Engineer: The target is a JAB domain-containing protein from Pseudomonadota, possibly just one domain of it.

Its sequence is: MPAPSELRMPRRLWDGLIAQLHARTGGETHESGAFLLGQMTEHGRRVTDVLYFDDLHPEVHARGVVDLPAAAFRRLWAIVRERGVQVVGDVHVHPYSARQSRIDRQNPLIAARGHVAIILPNFARPRIRRWSVGVYVYEGDHQWQAVGGCGRRFLVMEDDHE

The starting design, a 63-residue minibinder, is: DEETEDKAFKAGYQIYILYVLNGITKEEYREKLREWMEKNLDPSVSDEEKDRLIEKFTKEFLE

Backbone model:
């Protein structure tokens, strides 16, 4: 079954996510990341909340590769169950490029077809344009489809007319 | 045993995400979890323990 065609969130949530991910880099000494929580819809994935990796597992960045233990997944499940939401993606930062590395491709945090991983460049320093981020959909067997290229709007920000 | 259940929980939740994203059936969930256990758990883990864990995680995530 093909993955739904978008990942959508409020612009205020996106802006807050960028700021928090940058703040959580330890002064640009390590990466940061978060799960994207929400629901599947007829159009794709609607994000309503985020949950940062270091809130689930304080030692998440100790080895330079994001790997969460079973205890962190138990906490994640407890939270999503209580809130009535689902994990619909994740995001992490890179020091420089938003391209998925070989290590990223071979070590999916969520190894389920249709899962979306977003990569932010430059430690998520402010003024991230949505076209500068990497957006990838897991296809299984360590294969990923890069999405959000020209002519297609996979990552969608909902304006609330401020 | 605790270590076994932790590995299985993580896998069970990740297969549940597949259930959410792809709409696999409850039977497919159970089959995928059994396949994962056969490939990834110590061969000394009994079929009875695998069945217990499958039932436990089916109830936890799908019910």
């Amino acid at each position: 079954m093909p993955a739904p065609s978008e990942l959508r969130m409020p612009r205020r949530l996106w802006d807050g996510l960028i700021a928090q991910l940058h703040a959580r880099t330890g002064g640009e000494t390590h990466e940061s990341g978060a799960f994207l929580l929400g629901q599947m819809t007829e159009h794709g994935r609607r994000v309503t909340d985020v949950l940062y990796f270091d809130d689930l597992h304080p030692e998440v960045h100790a080895r330079g590769v994001v790997d969460l233990p079973a205890a962190a997944f138990r906490r994640l499940w407890a939270i999503v169950r209580e809130r009535g939401v689902q994990v619909v993606g994740d995001v992490h930062v890179h020091p420089y490029s938003a391209r998925q590395s070989r290590i990223d491709r071979q070590n999916p945090l969520i190894a389920a077809r249709g899962h979306v991983a977003i990569i932010l460049p430059n430690f998520a320093r402010p003024r991230i344009r949505r076209w500068s981020v990497g957006v990838y959909v897991y296809e299984g067997d360590h294969q990923w489809q890069a999405v959000g290229g020209c002519g297609r709007r996979f990552l969608v920000m909902e304006d609330d007319h401020e | 045993d605790e270590e076994t259940e932790d590995k299985a929980f993580k896998a069970g939740y990740q297969i549940y995400i597949l259930y959410v994203l792809n709409g696999i059936t409850k039977e497919e969930y159970r089959e995928k979890l059994r396949e994962w256990m056969e490939k990834n758990l110590d061969p000394s883990v009994s079929d009875e323990e695998k069945d217990r864990l499958i039932e436990k995680f089916t109830k936890e995530f799908l019910e």

Where does it sit on the target?

Analyst: On a helical stretch and the loops beside it. The target's Phe73, Leu76, Trp77 and Ile110 offer a hydrophobic surface, Arg74 and Arg81 add positive charge, and the loop from Leu109 to Arg113 has backbone groups available for hydrogen bonds. The binder lays helix 1 across this site, while its Glu60 and Phe61 reach in from helix 3. Every structure and binding effect here is a model's prediction, with no assay behind it.

Engineer: Would you expect L21I with F57Y to loosen the starting design's hold on the target?

Analyst: No, the pair is predicted to tighten it. In helix 1, Ile21 meets the target's Met40, Gly114 and His115, as leucine does. In helix 3, Tyr57 grazes the target's Arg74, where phenylalanine has no lasting contact. The binder's Gln14 also gains contacts with target Ile110 and Ala111. Neither mutation can take the credit alone, and both carry forward in the current lead.

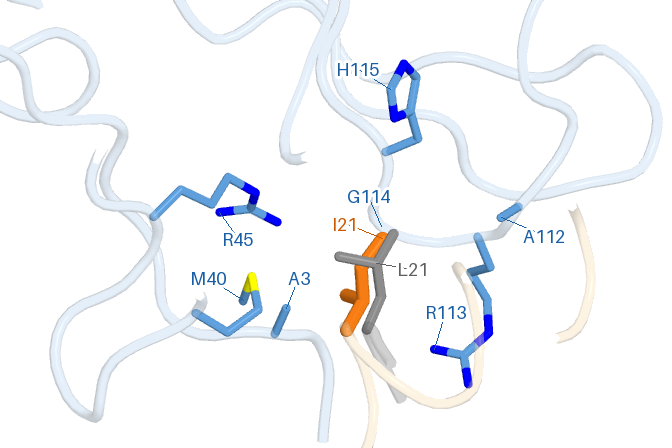
L21I is shown with the old side chain gray, the new one orange, and target residues, including Met40, Gly114 and His115, blue. The close-ups each come from a single predicted structure, whose polar contacts are dashed; the text counts only contacts that most of the models share.

Engineer: Does the mutant with Y13F and E38D bind less well than the current lead?

Analyst: No, about as well in the prediction, so the lead stays. With or without its hydroxyl, the ring at position 13 in helix 1 rests against the target's Phe73, Leu76 and Trp77. Position 38, in helix 2, stays out of the interface.

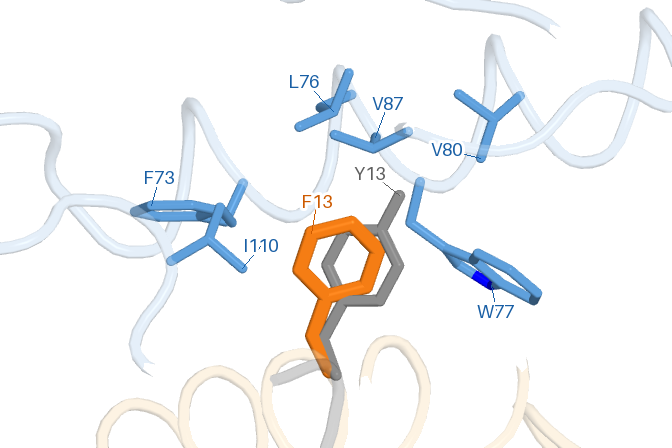
Y13F is shown among target Phe73, Leu76 and Trp77.

Engineer: Does I17M leave binding intact?

Analyst: Yes, and it improves predicted binding. This helix 1 position keeps its contact with the target's Ile110 and trades Ala112 for Val87. Methionine is longer and more flexible than isoleucine, which may let it settle further into that hydrophobic patch. The binder's Ile21 picks up target Ala112, and its Lys10 picks up target Pro69. I17M joins the current lead.

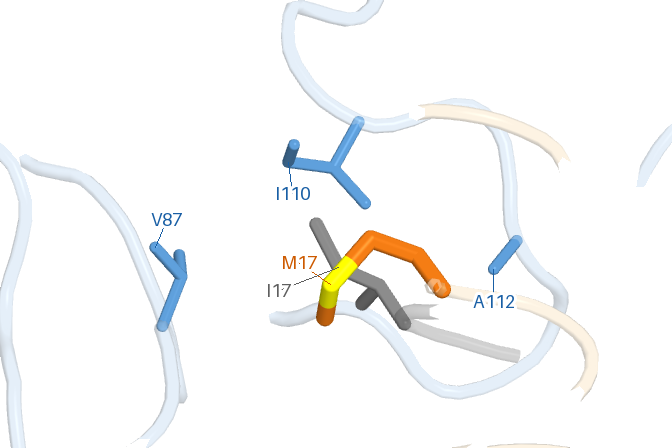
I17M is shown beside target Val87, Ile110 and Ala112.

Engineer: Does the E60Q mutant retain, exceed or fall short of the current lead's binding?

Analyst: It is predicted to retain it, and the lead stays. Glutamine still lies against the target's Trp77, but loses glutamate's hydrogen bond to that ring and its salt bridge with target Arg81. Those polar links apparently add little overall.

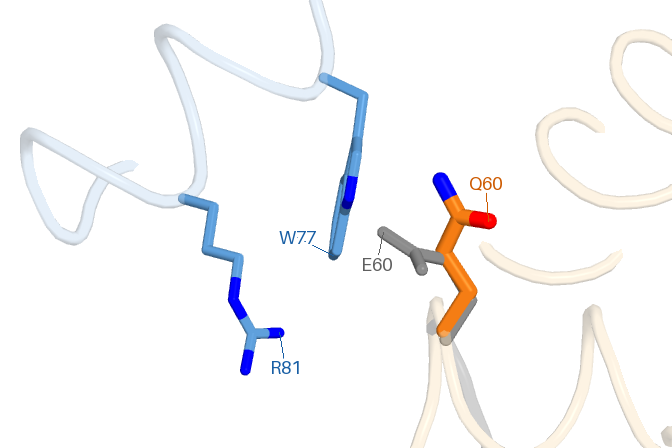
E60Q is shown with target Trp77 and Arg81.

Engineer: Are L18E and E60L together likely to make the binder stickier?

Analyst: No, predicted binding is about unchanged, and neither is kept. In helix 1, Glu18 preserves leucine's contact with the target's Ala112 and adds a salt bridge and a backbone hydrogen bond with its Arg113. Leu60 touches target Trp77 but gives up glutamate's polar links. Gains and losses may cancel, or both may be small.

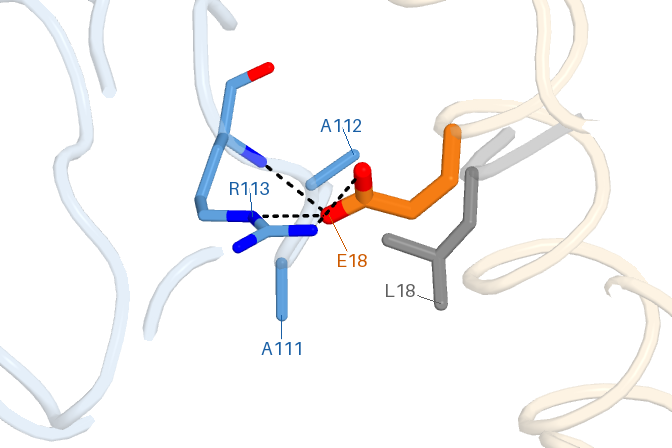
L18E is shown beside target Ala112 and Arg113.

Engineer: Would you expect F61E to loosen the binder's hold?

Analyst: Yes, the predicted hold is far looser, so Phe61 stays. Its ring lies against the target's Trp77, and a charged carboxylate is probably a poor substitute there. The mutant cannot be placed reliably on the target, so its new contacts are unknown.

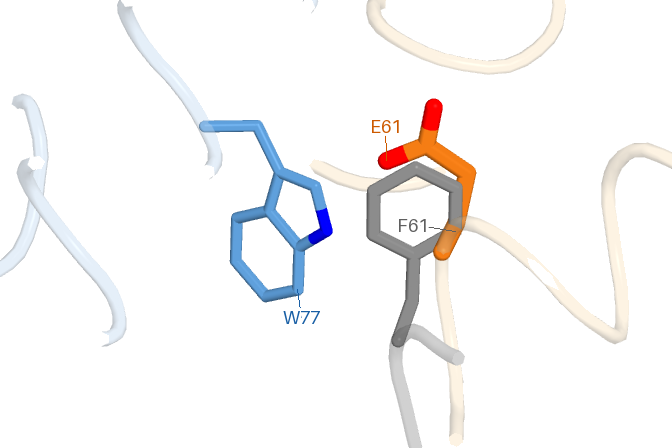
F61E is shown next to target Trp77.

Engineer: Does the Q14L mutant bind less well than the current lead?

Analyst: No, it is expected to bind about as well, and is set aside. Gln14, in helix 1, hydrogen-bonds to the target's backbone at Leu109 and Ala111. Leucine's side chain cannot, and leans on target Phe73 instead, so hydrophobic contact may make up for the lost bonds.

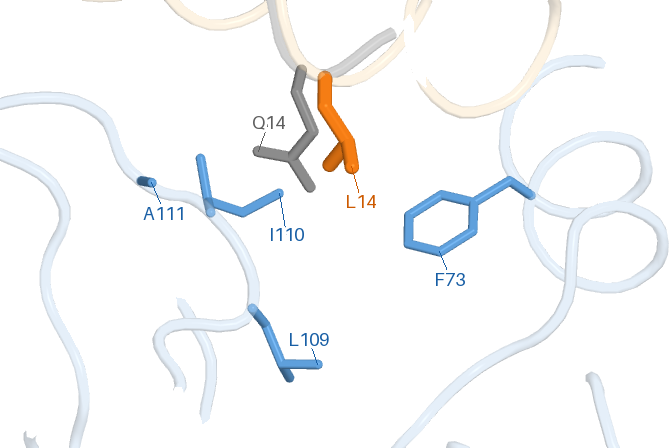
Q14L is shown with target Phe73, Leu109 and Ala111.

Engineer: Does D6G leave binding intact?

Analyst: Yes, predicted binding is essentially untouched, and the lead stays. Asp6, early in helix 1, contacts the target's Ala70 and forms a salt bridge with its Arg74, while glycine hardly reaches either. That bridge seems dispensable, perhaps because water competes well for surface charges.

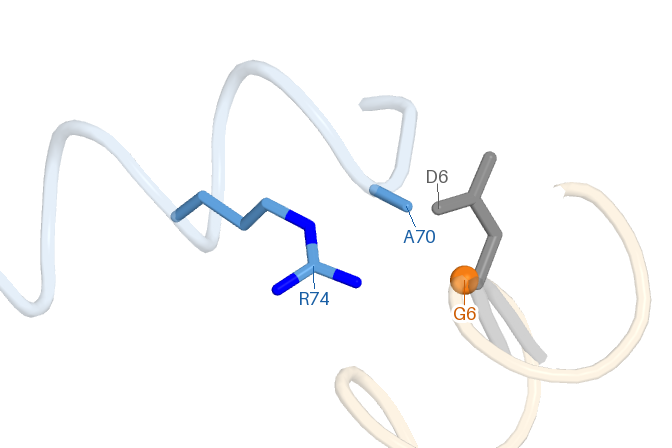
D6G is shown near target Ala70 and Arg74.

Engineer: Does Q14M with V20L retain, exceed or fall short of the current lead's binding?

Analyst: It retains it in the model, and neither carries forward. Met14 exchanges the backbone hydrogen bonds for packing against the target's Phe73 and Ile110. Further along helix 1, Leu20 meets target Gln86 just as valine does. The binder's Met17 loses target Val87, among other losses that may offset the new packing.

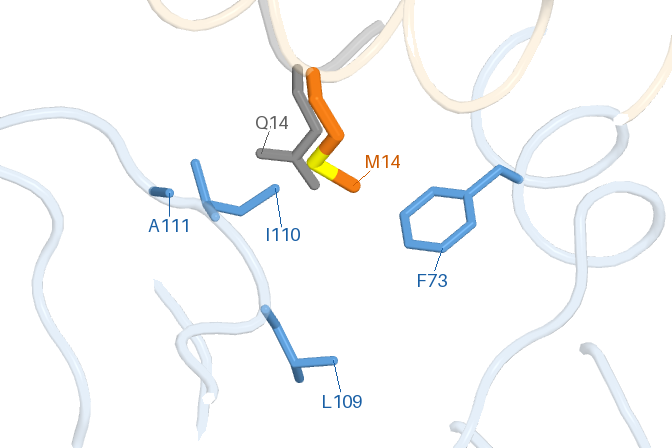
Q14M is shown with target Phe73 and Ile110.

Engineer: Are D6V and Y57F likely to make the binder stickier?

Analyst: No, it is predicted to be far less sticky, and both are dropped. Val6 loses the salt bridge with the target's Arg74, and Phe57 loses tyrosine's faint touch on that residue. Since glycine is tolerated at position 6, the missing bridge is an unlikely explanation by itself. Valine's branched shape or the loss of Tyr57's hydroxyl could matter, but the contacts don't settle it.

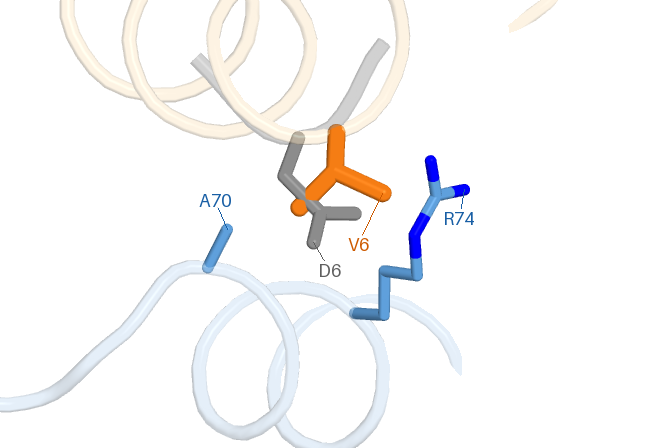
D6V is shown near target Ala70 and Arg74.

Engineer: Would you expect E5N with N22L to loosen the hold?

Analyst: No, the computed hold is about the same, so the lead stays. These positions lie at opposite ends of helix 1. Asn5, like glutamate, only brushes the target's Arg74. Leu22 replaces a hydrogen bond to the backbone of target Arg113 with packing on that residue, seemingly an even trade.

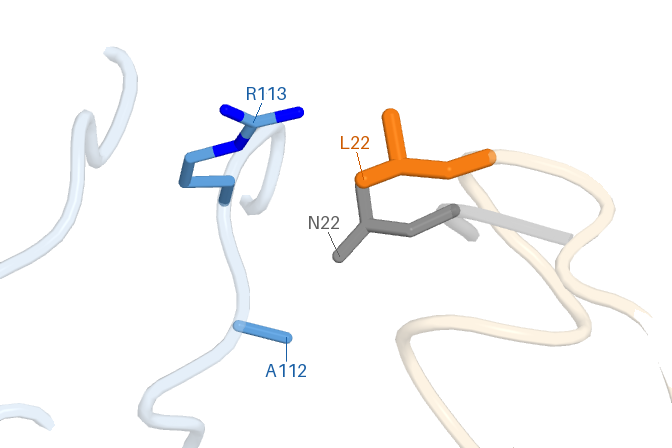
N22L is shown beside target Ala112 and Arg113.

Engineer: Does the mutant with E5Q and F61W bind less well than the current lead?

Analyst: Yes, far less well by prediction, and it is dropped. Gln5 still only skims the target's Arg74. Trp61 stays on target Trp77, but the neighbouring binder residue Glu60 loses its bridge to target Arg81. E60Q tolerates that loss, so the bulkier ring may be disturbing the fit in another way, though the two mutations aren't separated.

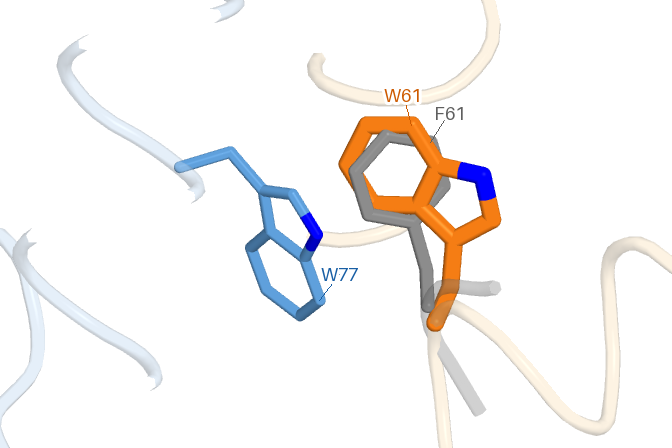
F61W is shown next to target Trp77.

Engineer: Does Y16V leave binding intact?

Analyst: No, it impairs predicted binding, so Tyr16 stays. From helix 1, tyrosine both presses on the target's Trp77 and hydrogen-bonds to its Gln86. Valine keeps neither contact, presumably because it is too short and has no hydroxyl.

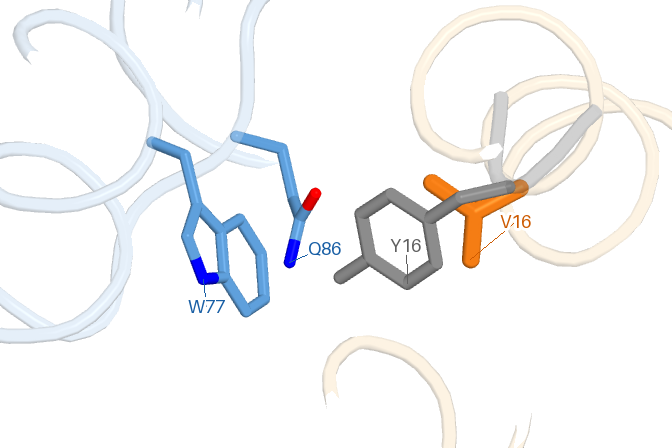
Y16V is shown with target Trp77 and Gln86.

Engineer: Does M17Y with E60F retain, exceed or fall short of the current lead's binding?

Analyst: It is predicted to fall far short, and neither is kept. Tyr17 still meets the target's Val87 and Ile110, and Phe60 meets its Trp77 without glutamate's polar links. Elsewhere, the binder's Phe9 comes off target Trp77 and its Val20 comes off target Gln86. One or both new rings may crowd the interface.

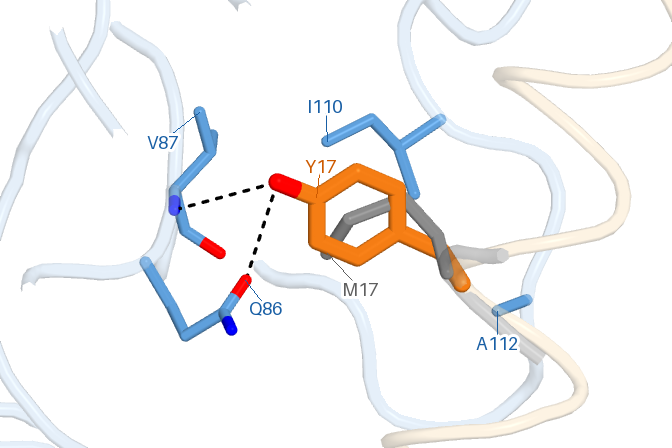
M17Y is shown beside target Val87 and Ile110.

Engineer: Are F9Y and Y13T likely to make the binder stickier?

Analyst: No, much less sticky in the model, so the lead stays. In helix 1, Tyr9 keeps the target's Phe73 and Arg74 but swaps Trp77 for Ala70. Thr13 gains a hydrogen bond to target Trp77, yet no longer reaches Leu76 or Ile110. The binder's Tyr16 also loses its bond to target Gln86. Poorer coverage of the hydrophobic surface is a plausible cause, and either mutation could contribute.

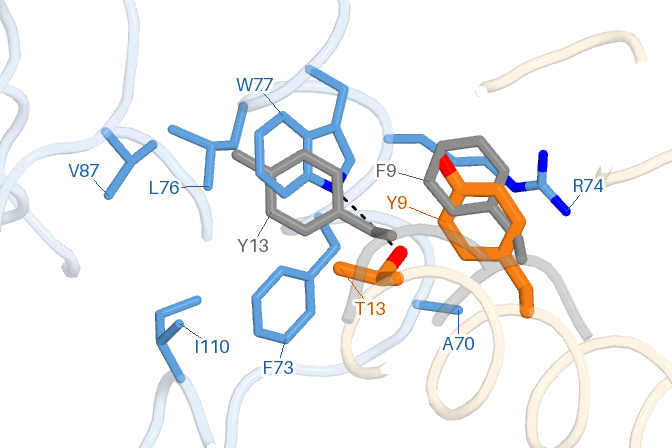
Y13T and F9Y are shown among target Phe73, Leu76, Trp77 and Ile110.

Engineer: Would you expect Y13F with Q14D to loosen the hold?

Analyst: No, the modelled hold is about unchanged, and the pair is set aside. Phe13 loses the target's Phe73 but keeps Leu76, Trp77 and Ile110. Asp14 bonds to the target's backbone at Ala111 but not Leu109. The binder's Lys10 moves its hydrogen bond from target Leu68 to Leu109, which may compensate.

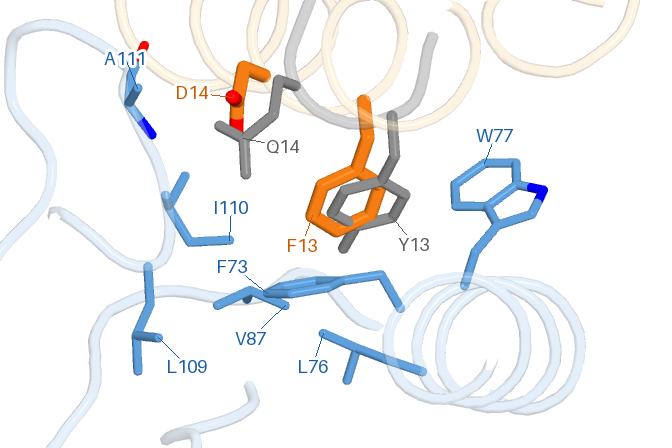
Y13F and Q14D are shown with target Trp77, Leu109, Ile110 and Ala111.

Engineer: Does the mutant with Y13F and I21N bind less well than the current lead?

Analyst: No, it is predicted to bind about as well, and the lead stays. Phe13 keeps all of tyrosine's partners. Asn21 holds on to the target's Ala112 but leaves Gly114 and His115, and the binder's Tyr16 and Val20 lose their links to target Gln86. This part of the interface appears forgiving.

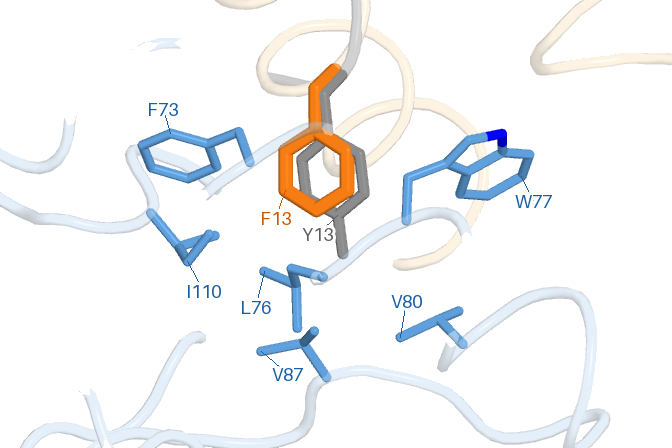
Y13F is shown among target Phe73, Leu76, Trp77 and Ile110.

Engineer: Do E5D and Y13F leave binding intact?

Analyst: Yes, and they improve predicted binding, so both join the current lead. Asp5 forms a salt bridge with the target's Arg74, which the longer glutamate only grazes, while Phe13 packs as tyrosine does. The shorter acid may position its charge better. That fits the neutral results of the other Y13F pairs, but neither mutation appears alone, so the gain belongs to the pair.

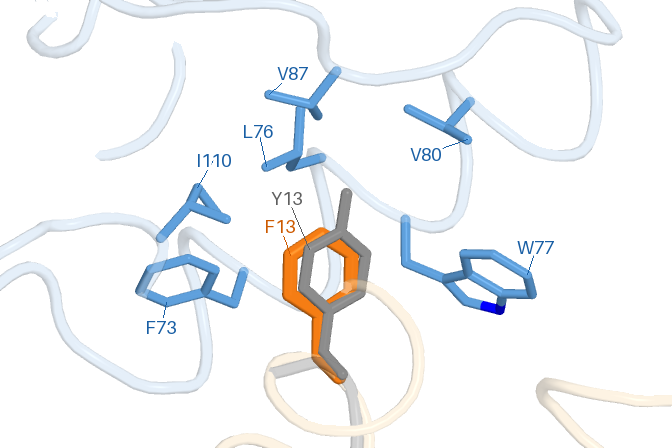
Y13F is shown beside target Phe73, Leu76, Trp77 and Ile110.

Engineer: Does the F9Y mutant retain, exceed or fall short of the current lead's binding?

Analyst: It falls short in the prediction, so Phe9 stays. Tyrosine keeps the target's Phe73 and Arg74 but loses Trp77, and the binder's Tyr16 loses its bond to target Gln86. Both losses also occur when F9Y comes with Y13T. The added hydroxyl probably fits poorly against this nonpolar surface and shifts the ring.

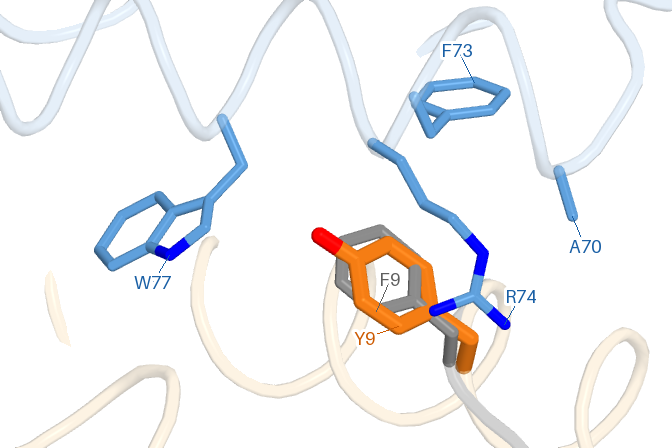
F9Y is shown with target Phe73, Arg74 and Trp77.

Engineer: Which design comes out best overall?

Analyst: The one carrying E5D, Y13F, I17M, L21I and F57Y. It is predicted to bind far better than the starting design, and its interface is modelled with confidence.

Its sequence is: DEETDDKAFKAGFQIYMLYVINGITKEEYREKLREWMEKNLDPSVSDEEKDRLIEKYTKEFLE

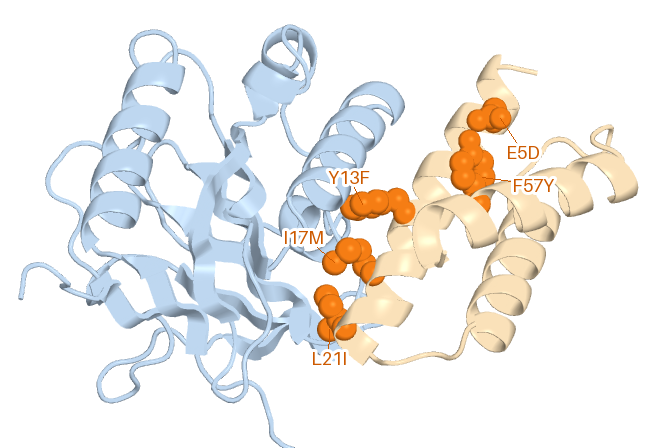
The whole final complex is shown with the target pale blue, the binder pale orange, and the side chains that differ from the start as orange spheres.

Engineer: So what does this target want from a binder?

Analyst: The predictions favor well-fitted aromatic rings around the target's Trp77: phenylalanine at binder positions 9 and 61, phenylalanine or tyrosine at 13, and tyrosine at 16, which also reaches target Gln86. Beside them, they favor a flexible methionine at 17 against the target's Val87 and Ile110. The best design also has Asp5 facing target Arg74, along with Ile21 and Tyr57, though each arrives as part of a pair.

Binder positions 14, 18, 20, 21, 22 and 60 accept some substitutions with little predicted change, so a new salt bridge or hydrogen bond is no guarantee of a gain. The predictions disfavor an acid at 61, a hydroxyl on the ring at 9, and a short side chain like valine at 16. On the less certain evidence of paired mutations, they also caution against tryptophan at 61, threonine at 13, new rings at 17 and 60 together, and valine at 6 combined with the loss of Tyr57.